# Recognizing a charged surface on very short patch repair endonuclease

A protein surface rich in charged groups and exposed backbone is already well served by water. A binder must replace the hydrogen bonds it displaces, match the charges and fit whatever nonpolar surface is on offer. This was the problem posed by a site on very short patch repair endonuclease, a DNA repair enzyme from Pseudomonadota.

Target sequence: MMDNLTSEQRSLNMSRIRGRDTKPELQLRKGLHALGYRFRLHVHNLPGRPDLVFPRYSAVIQVNGCFWHGHDCHLFKMPTSRHEFWAAKIAANKERDKRTNLALSNEGWRVLTVWECSLKGVKRQPLSEVLDCCGRFLRDDAVDAAVISSL

The binder was a nanobody of 122 residues.

Starting sequence: QVQLQESGGGLVQAGGSLRLSCAASGTIRRINRAGWYRQAPGKERELVASINIIGYTDYADSVKGRFTISRDNAKNTVYLQMNSLKPEDTAVYYCAVRALLSTSGGVSKLYWGQGTQVTVSS

Predicted starting complex, target first:
């Protein structure tokens, strides 16, 4: 048994977590752990130091903030103050993200990117749906990369 | 576009050892996961051992401590060292490889070998 909670108790616990204004990474980490998935945090020697590392599935999950990574979604708006500074900063972050994902892939890691907008804001998905998508990605080793974003 | 060539099977006395090899050829970018399955007459095919690209291994309970899976990424070859063999290990052994092709665009496929017979006499 992956944990000691029934399916109904697990669903109820997940809904209560969503209502606490917790950081998206923490929500995902706690939810996946409650479902019985085992992972390592912040492995120092991997490109980009992914948020969650799953050796059994040769997979990593990265939780990306939509502003810092310039995600094309409802949570991102380019600042008008110091516009050139922020545009350059976000462009550099996006370029680093591309190199990081390529490096992880070249080392054989399957990479799931979970965008912040999938977990917070008016277009967020139910936490249980995001967790289910994560589980399917982990178990489906035919898929080397995937993205979860808002509705 | 991937061919798997299994070798190393045969007849061996109980308590003996065999080493199976599975060499993958074709336009392979990398082997994401590889494993050995076996099928005895009248039984369903079962997983014996698997190893992923970062070296994580899984074994069937019946072979733990006796069998060791390994891989040589430079040769695209997967090995199964089988020690302390028992008559119950008699089966056709199949190599299975999930490989990403140079042309596949990031989706790997599962390939199977033709099978090699392992017979353990008492």
């Amino acid at each position: 048994m992956m944990d000691n909670l029934t399916s109904e108790q697990r669903s109820l616990n997940m809904s209560r977590i969503r209502g606490r204004d917790t950081k998206p990474e923490l929500q995902l980490r706690k939810g996946l752990h409650a479902l019985g998935y085992r992972f390592r945090l912040h492995v120092h020697n991997l490109p980009g130091r992914p948020d969650l590392v799953f050796p059994r599935y040769s997979a990593v999950i990265q939780v990306n903030g939509c502003f810092w990574h310039g995600h094309d979604c409802h949570l991102f708006k380019m600042p008008t103050s110091r516009h050139e500074f922020w545009a350059a900063k976000i462009a550099a972050n996006k370029e680093r993200d591309k190199r990081t994902n390529l490096a992880l892939s070249n080392e054989g890691w399957r990479v799931l990117t979970v965008w912040e907008c999938s977990l917070k804001g008016v277009k967020r998905q139910p936490l249980s749906e995001v967790l289910d998508c994560c589980g399917r990605f982990l178990r489906d080793d035919a898929v080397d990369a995937a993205v979860i974003s808002s509705l | 576009q991937v061919q798997l060539q299994e070798s190393g099977g045969g007849l061996v006395q109980a308590g003996g050892s065999l080493r199976l090899s599975c060499a993958a050829s074709g336009t392979i970018r990398r082997i994401n996961r590889a494993g050995w399955y076996r099928q005895a007459p009248g039984k369903e095919r079962e997983l014996v051992a698997s190893i992923n690209i970062i070296g994580y291994t899984d074994y069937a309970d019946s072979v733990k401590g006796r069998f060791t899976i390994s891989r040589d990424n430079a040769k695209n070859t997967v090995y199964l060292q089988m020690n302390s063999l028992k008559p119950e290990d008699t089966a056709v052994y199949y190599c299975a490889v999930r490989a990403l092709l140079s042309t596949s665009g990031g989706v790997s496929k599962l390939y199977w070998g033709q099978g090699t017979q392992v017979t353990v006499s008492s």

All structures and binding changes described here were computed, and none was measured in the laboratory. Residues are numbered sequentially along each chain, without an antibody numbering scheme.

In the starting model, the binder's first loop, CDR1, reached target Ser105, Asn106 and Gly108, where a helix ended, and an acidic loop bearing Asp141 and Asp144. CDR2 lay against target Pro55, Arg56, Gly108 and Trp109, while CDR3 also met the acidic loop. Each candidate was made from the running best, initially this design, and compared with it.

## The helix end and the acidic loop

In the model, changing Ile53 to His in CDR2 appeared to leave the nanobody worse at binding. Isoleucine had rested on target Gly108. Histidine also reached Ser58 and Trp109, with hydrogen bonds to Ser58 and the Glu107 backbone. Elsewhere, however, binder Arg30 lost its salt bridge to target Asp144, and binder Ser108 lost its backbone bond to Ala142. Accommodating the ring may have cost more than it gained, and the candidate was dropped.

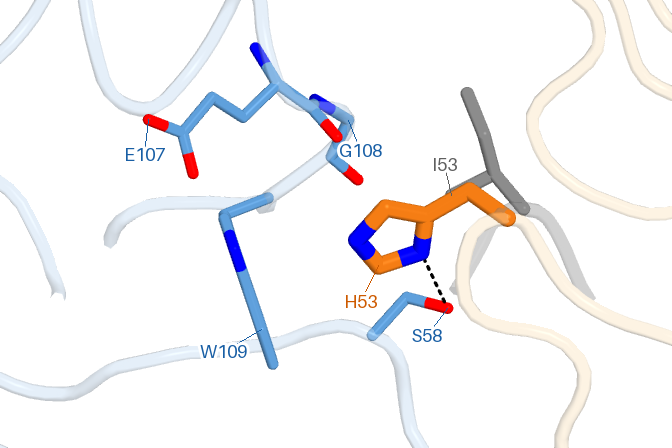
Binder Ile53 to His, with the old side chain in gray, the new one in orange, and target Ser58, Glu107, Gly108 and Trp109 in blue. Dashes in these pictures mark polar contacts in a single prediction; some don't hold up in repeat predictions, and the text doesn't count them.

Following substitution of Arg98 to His in CDR3, predicted binding was greatly reduced. Arginine had lain against target Asp141 and Ala142 and formed a salt bridge with the aspartate, whereas the variant could not be placed reliably on the target. Histidine, shorter and mostly neutral, was probably a poor partner for that carboxylate.

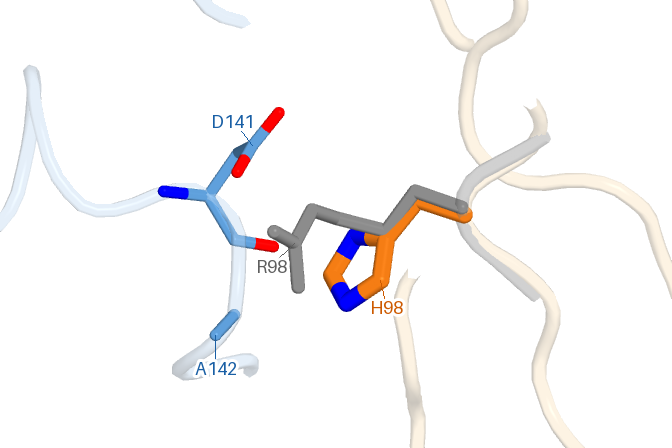
Binder Arg98 to His, shown with target Asp141 and Ala142.

The model suggested that Arg33 to Lys in CDR1, together with Ile53 to Gln, had little effect on recognition. Lysine kept the salt bridge to target Asp141, and glutamine stayed against Gly108 while adding a hydrogen bond to its backbone. Possibly offsetting this, binder Arg30 lost contact with target Ser105 and Gly108, and binder Ser108 lost its bond to the Asp141 backbone. Neither substitution was retained.

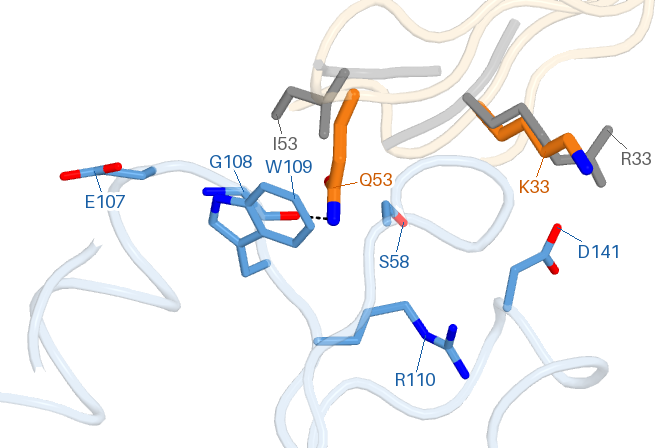
Binder Arg33 to Lys and Ile53 to Gln, with target Ser58, Glu107 through Arg110, and Asp141.

A further candidate changed Ile54 to Val in CDR2; predicted binding was preserved. Valine kept isoleucine's contacts with target Pro55 and Trp109 and also touched Ser58, so this nonpolar patch seemed not to need the extra carbon. With no clear gain, the starting design remained the running best.

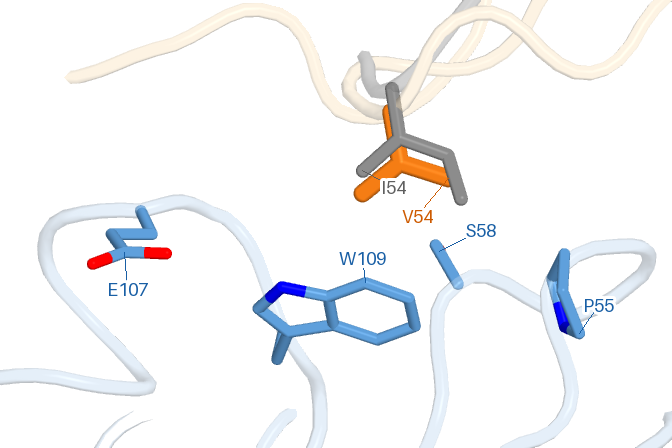
Binder Ile54 to Val beside target Pro55, Ser58, Glu107 and Trp109.

In the model, Ile53 to Asp appeared to make the nanobody a far poorer binder. Isoleucine had covered target Gly108, but no dependable complex emerged with aspartate. A carboxylate there would plausibly have paid to shed its water, only to face backbone carbonyls and the nearby target Glu107.

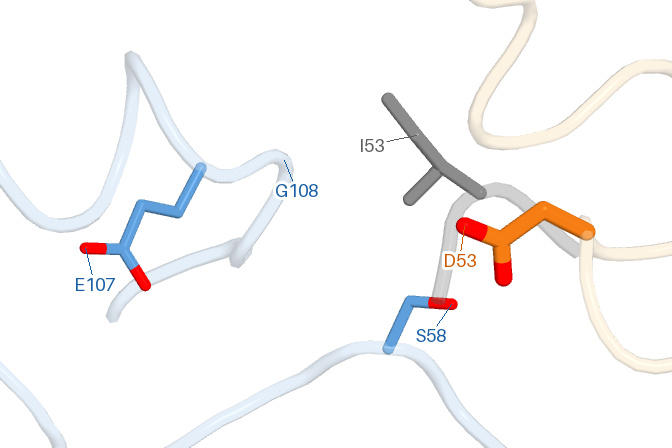
Binder Ile53 to Asp, with target Ser58, Glu107 and Gly108.

After the paired CDR3 substitutions Arg98 to Tyr and Val107 to Ala, computed binding was reduced. Tyrosine still touched target Asp141 but could not form the salt bridge, and binder Ser108 lost its bond to that residue's backbone. Binder position 107 only grazed target Ala142 with either side chain. The two effects were not separated, although the result agreed with the histidine candidate in suggesting that position 98 needed its charge.

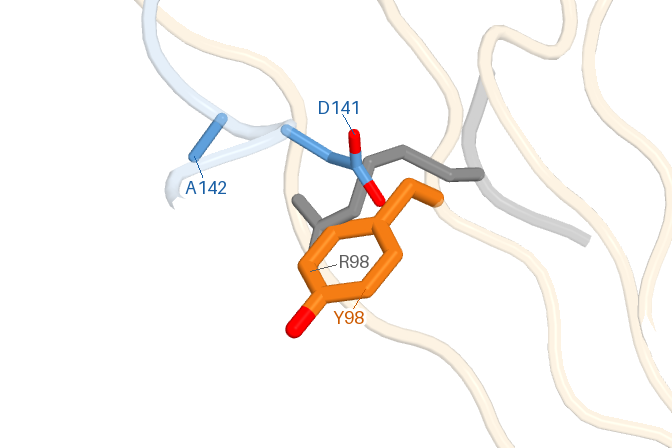
Binder Arg98 to Tyr beside target Asp141 and Ala142.

## The Pro55 and Arg56 patch and the interface rim

The model suggested that Tyr56 to Ala in CDR2, combined with Gly106 to Pro in CDR3, severely hindered recognition. The tyrosine had lain against target Pro55 and Arg56, while the glycine had only brushed Ala142 and Asp144. The variant had no trustworthy binding geometry. Loss of the aromatic surface, a stiffened CDR3, or both could have been responsible.

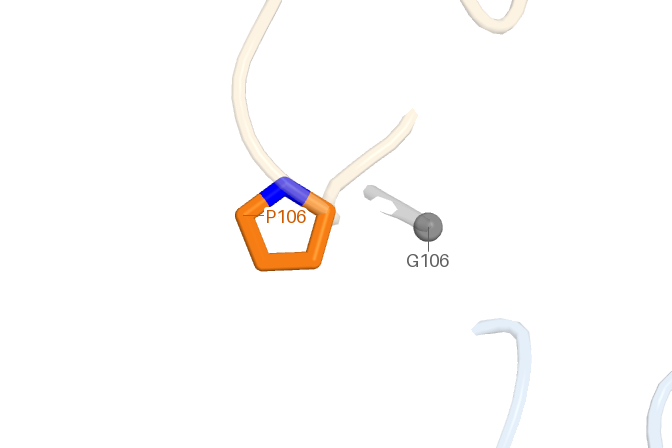
Binder Gly106 to Pro, with no target residue near enough to be drawn.

Another candidate combined Arg30 to Lys in CDR1 with Asp58 to Pro in CDR2; predicted binding was sharply diminished. Binder Arg30 had paired with target Asp144, and binder Asp58 with target Arg56. The new complex was too uncertain to interpret. Lysine conserved a charge, whereas proline removed one and constrained the backbone, making it the likelier culprit, though it was not tested alone.

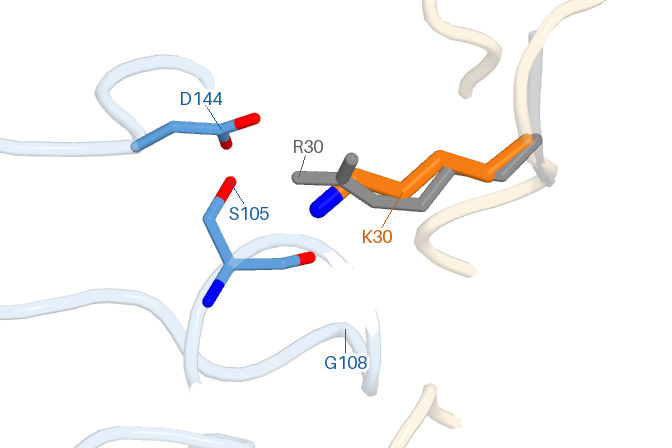
Binder Arg30 to Lys, shown with target Ser105, Gly108 and Asp144.

As modelled, Tyr56 to Asp alone left the nanobody much worse at binding. An acid might have seemed a natural partner for target Arg56, yet no convincing arrangement was found. The broad contact of the tyrosine ring with Pro55 and Arg56 apparently mattered more than a possible charge pair.

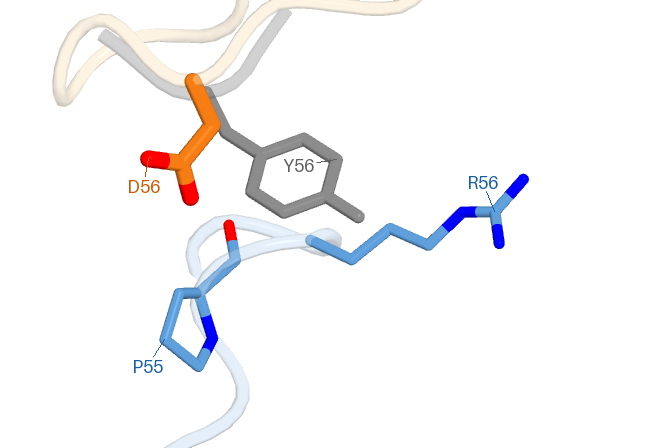
Binder Tyr56 to Asp, with target Pro55 and Arg56.

Following Ile53 to Val together with Tyr56 to Gly, expected binding fell steeply. The pair trimmed the side chain resting on target Gly108 and removed the ring covering Pro55 and Arg56, and the binder's position became uncertain. Every candidate lacking the tyrosine had fared badly, which cast suspicion on that loss. The starting design was still the running best.

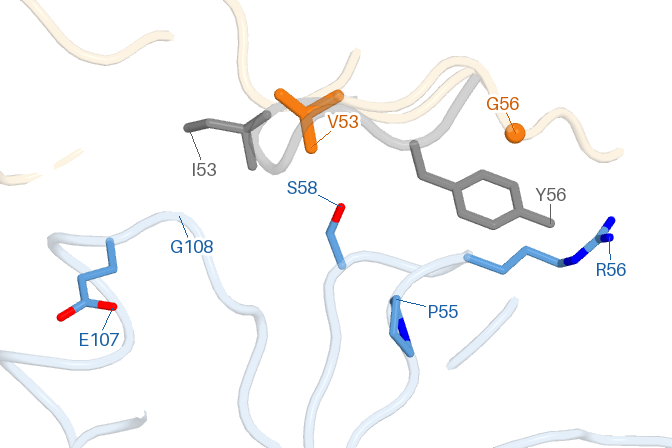
Binder Ile53 to Val and Tyr56 to Gly, with target Pro55, Arg56, Ser58, Glu107 and Gly108.

## Between Gly108 and Asp144

The model suggested that Asn32 to Arg in CDR1, together with Ile53 to Val, enhanced recognition. Asparagine had offered target Asp144 a hydrogen bond. Arginine made a salt bridge to it, bonded to the Gly108 backbone and lay along Arg110 and Asp141, while binder Arg30 gave up its own bridge to Asp144. Valine kept isoleucine's contact with Gly108. The long cation seemed well suited to spanning this gap, although its contribution was not isolated. This candidate became the running best.

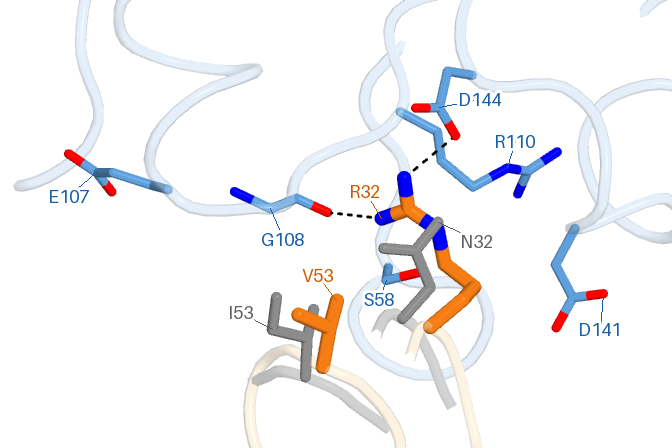
Binder Asn32 to Arg and Ile53 to Val, with target Ser58, Glu107, Gly108, Arg110, Asp141 and Asp144.

The next candidate carried Arg30 to Leu and Arg32 to Asp; predicted binding was greatly diminished. Binder Arg30 had by then only skimmed the target's helix end, whereas Arg32 had been closely engaged. No reliable complex was obtained, but a negative charge facing target Asp141 and Asp144 offered a plausible explanation. Both substitutions were discarded.

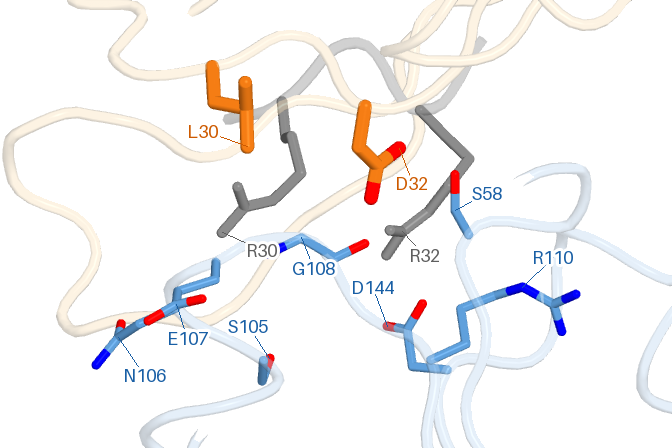
Binder Arg30 to Leu and Arg32 to Asp, with target Ser58, Ser105 through Gly108, Arg110 and Asp144.

In the model, Arg30 to Val alone appeared to leave the nanobody better at binding. Valine settled against target Gly108, which arginine had scarcely reached, and binder Arg29 came to rest on Asn106. Some hydrogen bonds were lost, and binder Arg32 moved near the like charge of target Arg110. A compact nonpolar group may nevertheless have served better than a flexible cation with no salt bridge. The substitution was carried forward.

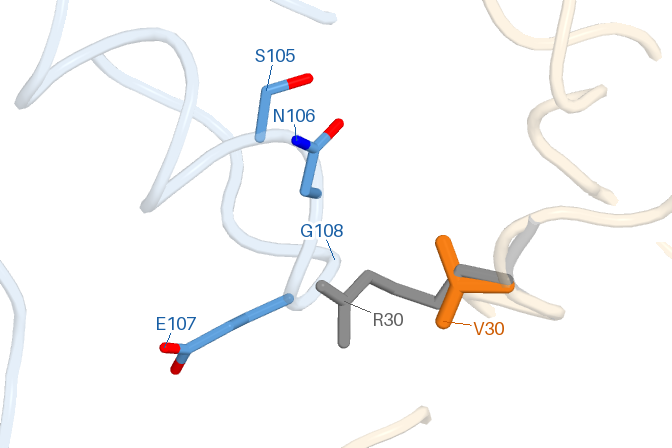
Binder Arg30 to Val beside target Ser105, Asn106, Glu107 and Gly108.

## The Trp109 patch and the CDR3 edge

Following Ile54 to Ala in CDR2 and Leu100 to Val in CDR3, predicted binding was enhanced. Alanine kept the contacts with target Pro55 and Trp109 but not Ser58, and binder position 100 remained marginal near Ser105. Binder Tyr56 gained a hydrogen bond to target Arg56, Val30 reached target Glu107, and Arg32 reached target Ser58. Smaller side chains may have let the binder seat more closely, though neither could be credited alone. Both entered the running best.

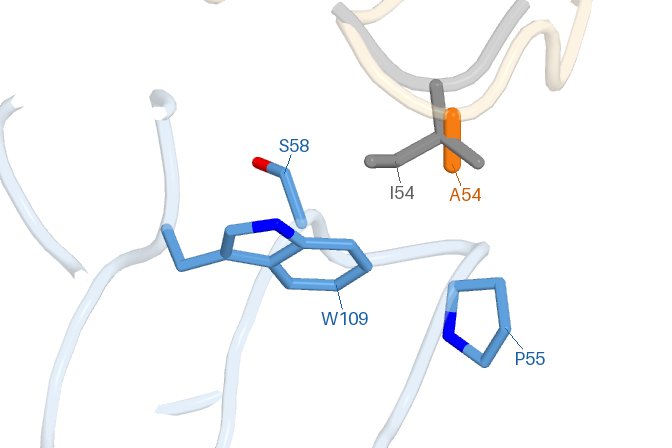
Binder Ile54 to Ala beside target Pro55, Ser58 and Trp109.

The model suggested that Val107 to Leu and Lys109 to Ser, both in CDR3, left recognition about the same. Leucine lay against target Asp144, which valine had only brushed, while binder position 109 made no persistent contact in either form. The hydrogen bond from binder Tyr56 to target Arg56 was lost, perhaps cancelling any benefit. The pair was not adopted.

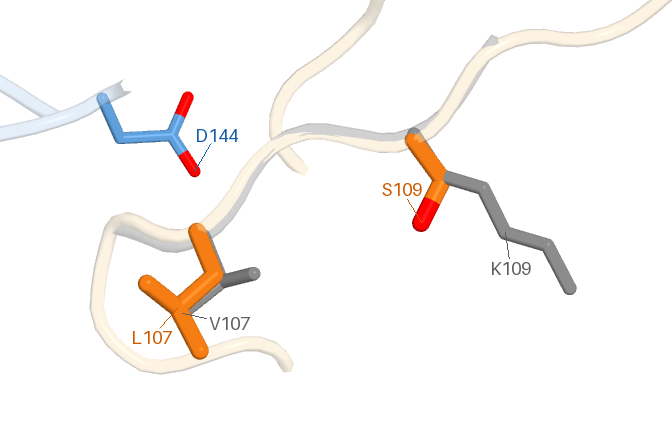
Binder Val107 to Leu and Lys109 to Ser, with target Asp144.

## The interface as a whole

The best design overall carried Arg30 to Val, Asn32 to Arg, Ile53 to Val, Ile54 to Ala and Leu100 to Val. It was predicted to bind far better than the starting nanobody, and its interface was modelled with confidence.

Final sequence: QVQLQESGGGLVQAGGSLRLSCAASGTIRVIRRAGWYRQAPGKERELVASINVAGYTDYADSVKGRFTISRDNAKNTVYLQMNSLKPEDTAVYYCAVRAVLSTSGGVSKLYWGQGTQVTVSS

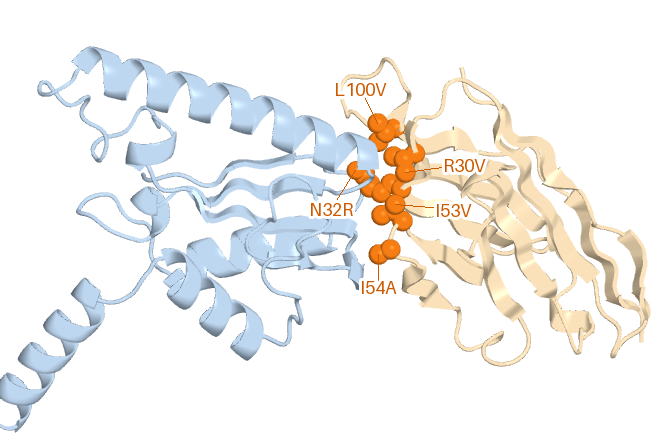
The final complex, with the target in pale blue, the binder in pale orange and the side chains that differ from the start as orange spheres.

The predictions favored long cations facing the target's acidic loop, with binder Arg32 pairing with Asp141 and Asp144, and Arg98 with Asp141. Binder Ser108 added hydrogen bonds to that loop. They also favored keeping the ring of binder Tyr56 against target Arg56, with binder Asn52 bonding to the backbone nearby. Small nonpolar side chains suited the remaining surface: binder Val30 and Val53 over target Gly108, and Ala54 against Pro55 and Trp109.

The predictions disfavored histidine or aspartate at binder position 53 and every tested replacement of Tyr56 or Arg98. Aspartate at binder position 32 and proline at 58 or 106 also appeared best avoided, although each was seen only alongside another substitution.